Client: Here are my target, a DUF1835 domain-containing protein from Lentilactobacillus, and an 80-residue minibinder.

Target: MTLMTCIGDEDMPVDVTFDDTFSGLLRYYYRKKHVKQRILTLPLSLDFGNIKTANIVRTRASFLEELSRNTHGYSVKEEIQKIRDNLSFLEVLIESGTSFRIWWTNKAADYCGFIWLCDRLKTVENEVEQIKVPTLFPRENQTLLEINEGLSGLSCDLIDEFKLFERQQKHPAGL

Starting binder: MSLISIWRRYLFRIMALLYLFLKDNPNPKIIKGSHTIIVKADNLTPKQRKEFKELIKELEELEEKVIREFRAAVLERFFS

A model of the two together, with the target as the first chain:
């Protein structure tokens, strides 16, 4: 049976990313294609600080408090609330039986987010797919090499040229 | 070694290999953005074109080698 793309939003996998810039790009990409798509963004910065507690919100709050002491204009309260909202949305999606499509790269923040999420999802029955985005993009008949540092470097042209959605595959948990 | 340090070591080695290749290219162009590096190697002889393709393959193999160390460090961070 061929899955038809005209099914409503709740029948499509939710795209998950660990980078706000890529989340914005993906919203723009879908808007141009006239597709309504849910995107969950988990920019938890798990490549930094203490992550070895059961309460991820508490460890991120501690990390953000330390970061704010050295950064003018940063609102810890707003960032913590954003994290709570994103994690609450994740739990709602799990409970509703939503399929997930997780975008990740070898960049530390993306990969750490990916490992964390795979661990969270290892016991759920939800369908989980993943797209590993490469670092190296040989273009123009290999006369141009584009080297992207994480999801932030992607463009709509790269998504289409390298058919990144076709790279999806079912992922064994976390490894 | 920190996770960021491992990744930066890989990027540094990529740039070093690219500069060695490009020093013999008549009009090499490297454009560095905040998240992207673009290397354009126009006007290559057939020999230089083959060398560029081999370089791309070498960079892919280097990434896989470095990434094994990186992934082991990540798994230890989460599950040790």
């Amino acid at each position: 049976m061929t899955l038809m793309t005209c099914i409503g939003d709740e029948d499509m996998p939710v795209d998950v990313t660990f980078d706000d810039t890529f989340s914005g790009l993906l919203r723009y990409y879908y808007r141009k294609k006239h597709v309504k798509q849910r995107i969950l963004t988990l920019p938890l910065s798990l490549d930094f600080g203490n992550i070895k507690t059961a309460n991820i919100v508490r460890t991120r709050a501690s990390f953000l408090e330390e970061l704010s002491r050295n950064t003018h204009g940063y609102s810890v309260k707003e960032e913590i609330q954003k994290i709570r909202d994103n994690l609450s949305f994740l739990e709602v999606l799990i409970e509703s039986g939503t399929s997930f499509r997780i975008w990740w790269t070898n960049k530390a923040a993306d990969y750490c987010g990916f490992i964390w999420l795979c661990d969270r999802l290892k016991t759920v029955e939800n369908e989980v797919e993943q797209i590993k985005v490469p670092t190296l993009f040989p273009r123009e008949n290999q006369t141009l090499l584009e080297i992207n540092e994480g999801l932030s470097g992607l463009s709509c042209d790269l998504i289409d040229e390298f058919k990144l959605f076709e790279r999806q595959q079912k992922h064994p948990a976390g490894l | 070694m920190s996770l960021i340090s491992i990744w930066r070591r890989y990027l540094f080695r990529i740039m070093a290999l690219l500069y060695l290749f490009l020093k013999d290219n008549p009009n090499p162009k490297i454009i560095k953005g905040s998240h992207t590096i673009i290397v354009k190697a126009d006007n290559l002889t057939p020999k230089q074109r083959k060398e560029f393709k081999e370089l791309i393959k070498e960079l892919e193999e280097l990434e896989e080698k470095v990434i094994r160390e990186f992934r082991a460090a990540v798994l230890e961070r989460f599950f040790s």

How does the binder sit?

Consultant: Every structure and outcome here is computed, not measured. Binder residues 35 to 41 pair backbones with the target strand around Leu145 and Ile147. The binder's second helix runs past target Leu136 and Asn106 to a hydrophobic patch including Ile51, Tyr111 and Ile115. Its first helix touches target Asp47, Phe48 and Asn106.

Client: What is your verdict on p.Leu3Met+p.Ala41Arg+p.Glu76Asp: help, hindrance or neither?

Consultant: A predicted hindrance. Binder Met3 adds contact with target Cys112, and Arg41 keeps its backbone hydrogen bond. The shorter Asp76 no longer grazes target Lys52, and binder Glu60 leaves target Leu136, but no culprit is clear.

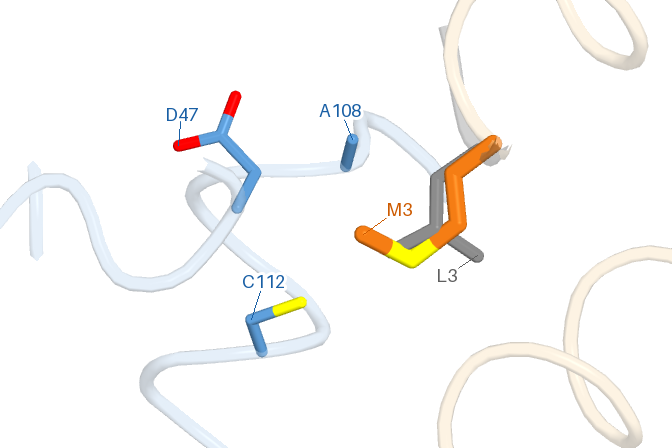
p.Leu3Met near target Asp47, Ala108 and Cys112, with the old side chain gray, the new orange and target residues blue. Here and below, any dashes link polar atoms that lie close in one sampled model; the description keeps to bonds found in a majority of the models.

Client: Is p.Asp42Asn+p.Arg71Ile+p.Arg77Met likely to strengthen binding?

Consultant: No, it is predicted to weaken it. Binder Ile71 loses arginine's packing on target Trp104 and Tyr111 and its hydrogen bond to Asn106. Met77 cannot reproduce arginine's bonds to the backbone of target Leu46, Phe48 and Gly49. These combined losses may explain it; position 42 makes no steady contact either way.

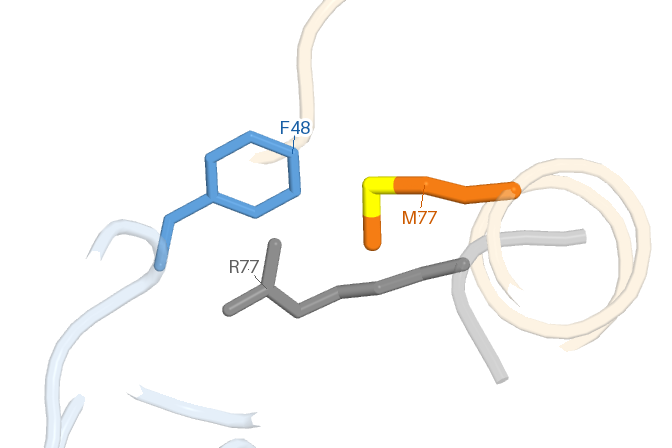
p.Arg77Met near target Phe48, with the old binder overlaid on the new pose.

Client: Does p.Arg49Val+p.Glu63Leu+p.Arg77Glu reduce the binder's hold?

Consultant: Yes, the modelled hold is reduced. Nonpolar Val49 and Leu63 forfeit the binder's hydrogen bonds to target Asn141, Asn106 and Thr135, a plausible cost. Glu77 keeps only its packing against target Ile51.

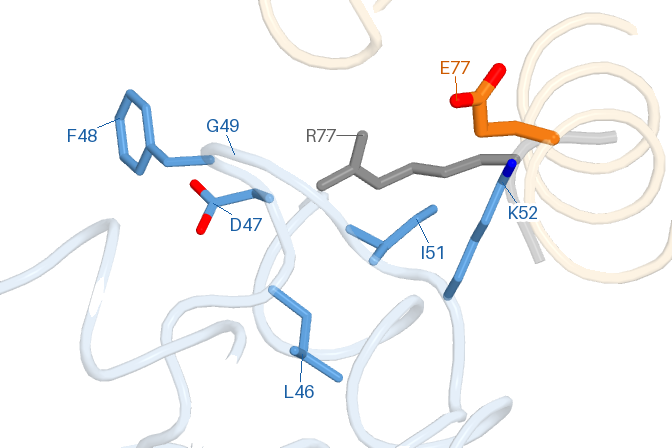
p.Arg77Glu beside target residues 46 to 49, Ile51 and Lys52.

Client: Does p.Phe70Leu+p.Leu75Ile+p.Phe79Glu help or hinder?

Consultant: Neither, by prediction. Binder position 70 leaves target Ala108 and Tyr111, while 75 and 79 leave Ile115. New packing of binder Ile14 on target Ile147 may compensate, but the contacts hardly explain such tolerance.

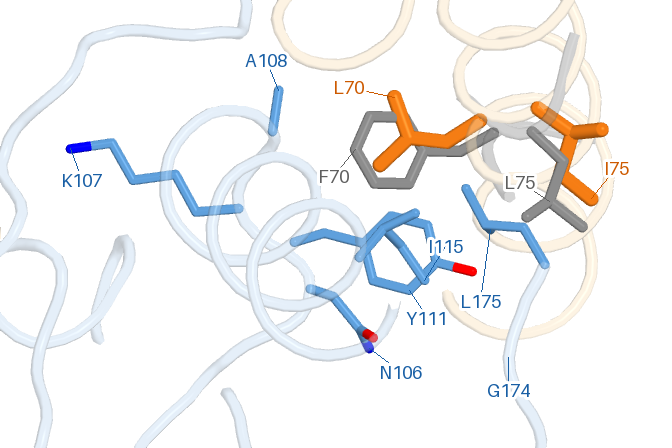
p.Phe70Leu and p.Leu75Ile near target Asn106, Ala108, Tyr111 and Ile115.

Client: Should p.Leu18Ile+p.Arg49Leu+p.Arg77His strengthen binding?

Consultant: No, it is predicted to be neutral. Binder Ile18 still skims target Ile147. Leu49 and His77 lose the arginines' hydrogen bonds to the target backbone, suggesting those are dispensable.

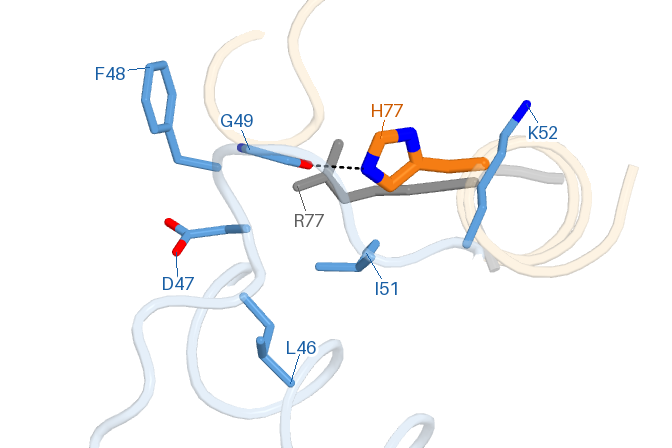
p.Arg77His beside target residues 46 to 49, Ile51 and Lys52.

Client: Does p.Leu11Ala+p.His35Leu+p.Arg77Val loosen the hold?

Consultant: Yes, the predicted hold is far weaker, and no reliable pose emerges. Previously, binder Leu11 brushed target Glu149, His35 met Glu149 and Ser152, and Arg77 bonded to the loop around Phe48. Without a trustworthy structure, I cannot apportion blame.

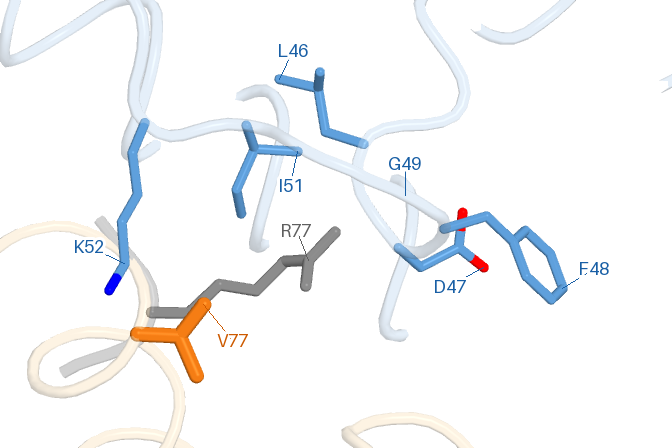
p.Arg77Val with target residues 46 to 49, Ile51 and Lys52.

Client: Your verdict on p.Ala41Met+p.Glu60Pro+p.Phe78Tyr?

Consultant: No real change is predicted. Binder Phe78 nestles among target Leu46, Ile51, Cys112, Ile115 and Trp116; the more polar tyrosine keeps only Ile51. Met41 preserves its backbone bond. Pro60 largely leaves target Leu136, but binder Leu59 takes over, perhaps compensating.

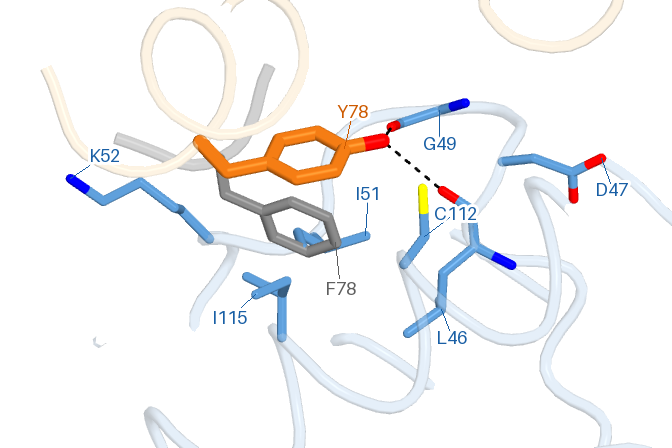
p.Phe78Tyr near target Leu46, Ile51, Cys112 and Ile115.

Client: Is p.Ile4Gln+p.Ala41Met+p.Phe78Lys likely to bind more strongly?

Consultant: No, predicted binding is about the same. Binder Gln4 leaves target Phe48, Met41 again keeps its bond, and charged Lys78 only grazes the hydrophobic patch. Fresh packing on target Leu145 and Glu149 may offset that.

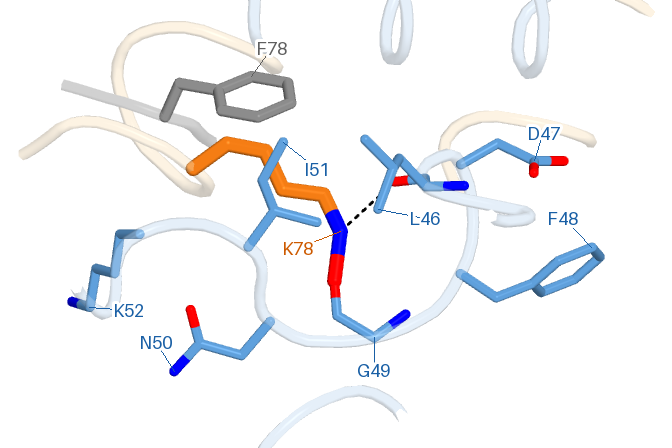
p.Phe78Lys near target residues 46 to 52.

Client: Does p.Ala41Leu+p.Ile56Tyr+p.Leu75Tyr reduce the hold?

Consultant: No, the computed hold is essentially unaffected. Binder Leu41 adds packing on target Thr143, and Tyr56 trades target Pro138 and Leu145 for Leu136. Tyr75 hydrogen-bonds to the backbone of target Gly174 and Leu175, but packing along the paired strands thins.

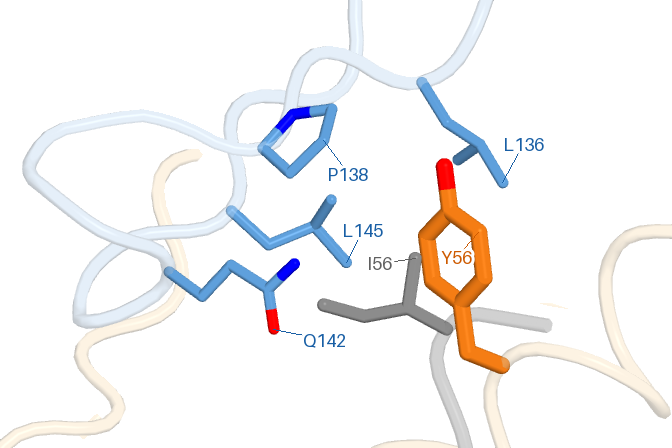
p.Ile56Tyr among target Leu136, Pro138, Gln142 and Leu145.

Client: Is p.Lys40Glu+p.Ala41Val+p.Arg49Gln a help or a hindrance?

Consultant: Neither, in the model. Charge reversal at binder position 40 removes the salt bridge to target Glu140, and Gln49 lets go of target Asn141, so neither link seems essential. Val41 adds packing on target Thr143.

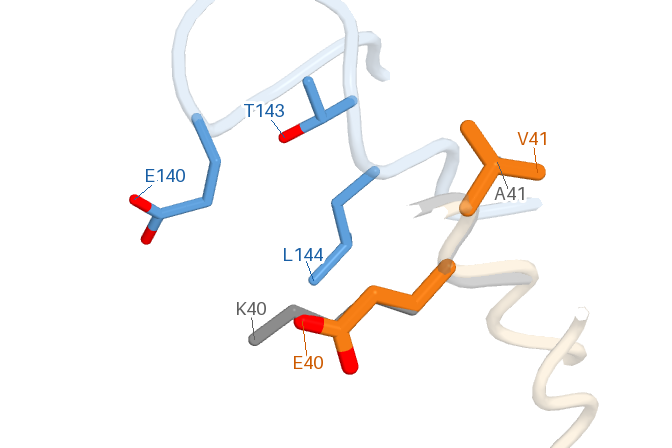
p.Lys40Glu and p.Ala41Val beside target Glu140, Thr143 and Leu144.

Client: Would p.Leu18Gly+p.Ile56Leu+p.Ser80Ile strengthen binding?

Consultant: No, it is predicted to weaken it greatly. Binder Leu56 keeps isoleucine's contacts, while Ile80 loses the hydrogen bond to target Lys52. Position 18 only brushed the target, but glycine might destabilize the binder's first helix, which contacts alone would not reveal.

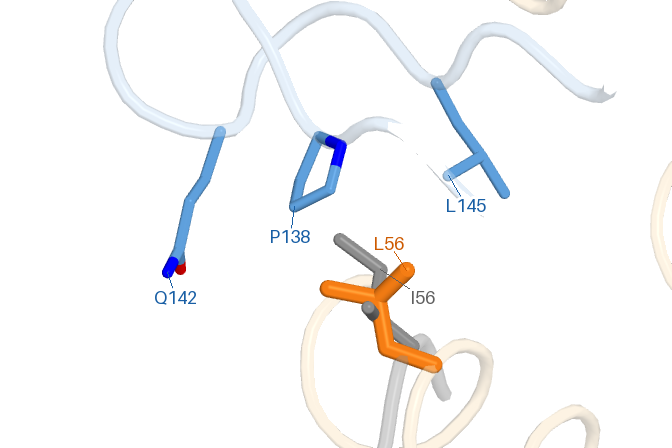
p.Ile56Leu beside target Pro138, Gln142 and Leu145.

Client: Does p.Ile14Arg+p.Arg71Gln+p.Arg77Ala weaken the hold?

Consultant: No, the predicted hold becomes firmer, making this the best design so far. Binder Arg14 packs on target Ile147 and forms a salt bridge with Glu149. Gln71 keeps contact with target Asn106 and Tyr111, while Ala77 still touches Ile51. Removing arginines 71 and 77 may relieve repulsion from target Lys132 and Arg60, though that alone seems insufficient, since p.Arg71Ile and p.Arg77Met removed both too.

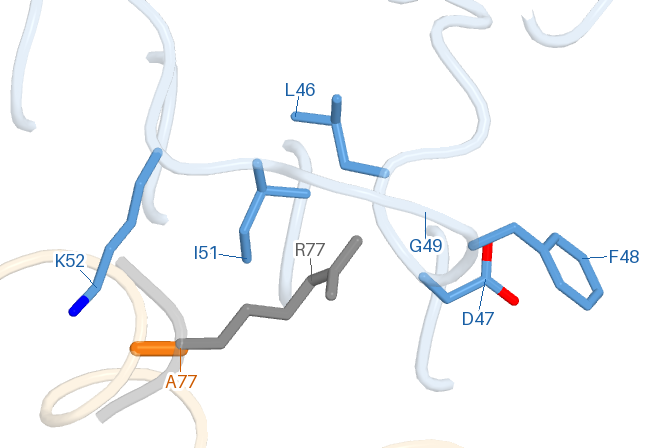
p.Arg77Ala beside target residues 46 to 49, Ile51 and Lys52.

Client: On that design, what is your verdict on p.Leu18Val+p.Lys53Leu+p.Ile67Phe?

Consultant: A predicted help, so these carry forward too. Binder Phe67 keeps contact with target Asn106 and reaches Tyr111, which binder Gln71 now hydrogen-bonds. Leu53 still meets target Gln142. Val18 eases off target Ile147, and binder Arg14 loses its salt bridge. Aromatic packing is a plausible benefit, though no substitution is isolated.

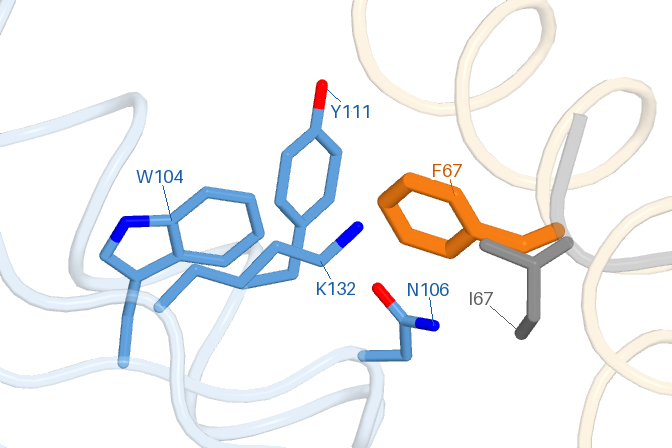
p.Ile67Phe among target Trp104, Asn106, Tyr111 and Lys132.

Client: Is adding p.Trp7Glu+p.Ile38Leu+p.Phe78Met likely to strengthen binding?

Consultant: No, the prediction is neutral, so they are not kept. Flexible binder Met78 fits the hydrophobic patch and adds target Thr53 and Cys112, while Leu38 preserves the strand contacts. Glu7 bonds to target Ala108's backbone but leaves Asn106 and Lys107 and sits near negative Asp47, possibly cancelling any gain.

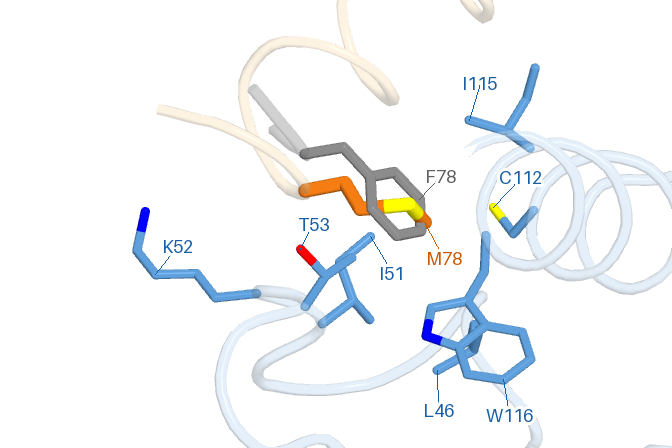
p.Phe78Met near target Ile51, Thr53, Cys112, Ile115 and Trp116.

Client: Does p.Tyr10Asp+p.Ile38Gln+p.Phe79Tyr reduce the hold of the best design so far?

Consultant: Yes, the predicted hold falls sharply. Binder Gln38 and Tyr79 gain hydrogen bonds to target Glu146 and Asp119, but Tyr79 leaves Ile115 and Asp10 no longer brushes Thr135. Binder Trp7 and Arg14 also lose packing, so aspartate may unsettle the first helix.

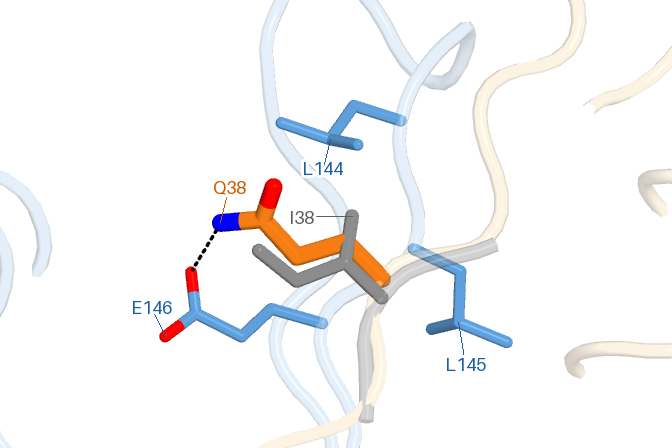
p.Ile38Gln beside target Leu144, Leu145 and Glu146.

Client: Which design comes out best overall?

Consultant: The one carrying p.Ile14Arg+p.Leu18Val+p.Lys53Leu+p.Ile67Phe+p.Arg71Gln+p.Arg77Ala. It is predicted to bind far better than the start, with a confidently modelled interface.

Final binder: MSLISIWRRYLFRRMALVYLFLKDNPNPKIIKGSHTIIVKADNLTPKQRKEFLELIKELEELEEKVFREFQAAVLEAFFS

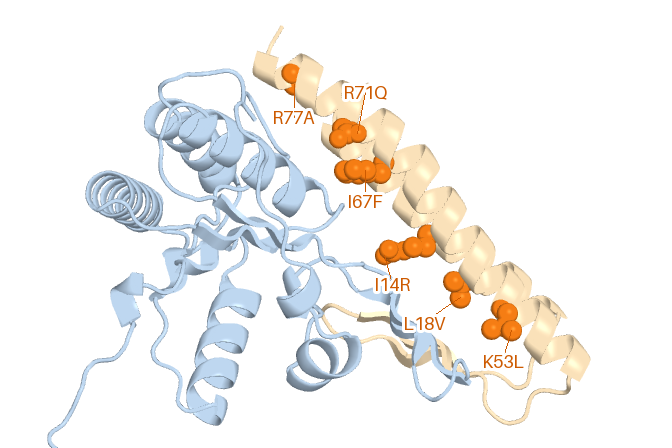
The final complex, target pale blue and binder pale orange, with side chains that differ from the start as orange spheres.

Client: What does this target want from a binder?

Consultant: The predictions favor backbone pairing through binder positions 35, 37, 39 and 41, with varied side chains tolerated at 41. They favor hydrophobic residues at 38, 52 and 56 against the target strand, and a hydrogen-bonding glutamate at 63. Target Tyr111 appears to suit an aromatic at 67 and neutral, polar glutamine at 71. The patch around target Ile115 is covered by nonpolar residues at 74, 75, 78 and 79, though the last three tolerate change. The favored design also has arginine at 14 and small alanine at 77.

The predictions argue against trading packing for hydrogen bonds at 38 and 79, putting glycine or aspartate in the first helix, or changing 11, 35 and 77 together to alanine, leucine and valine. These lessons are tentative, because every variant combines several substitutions.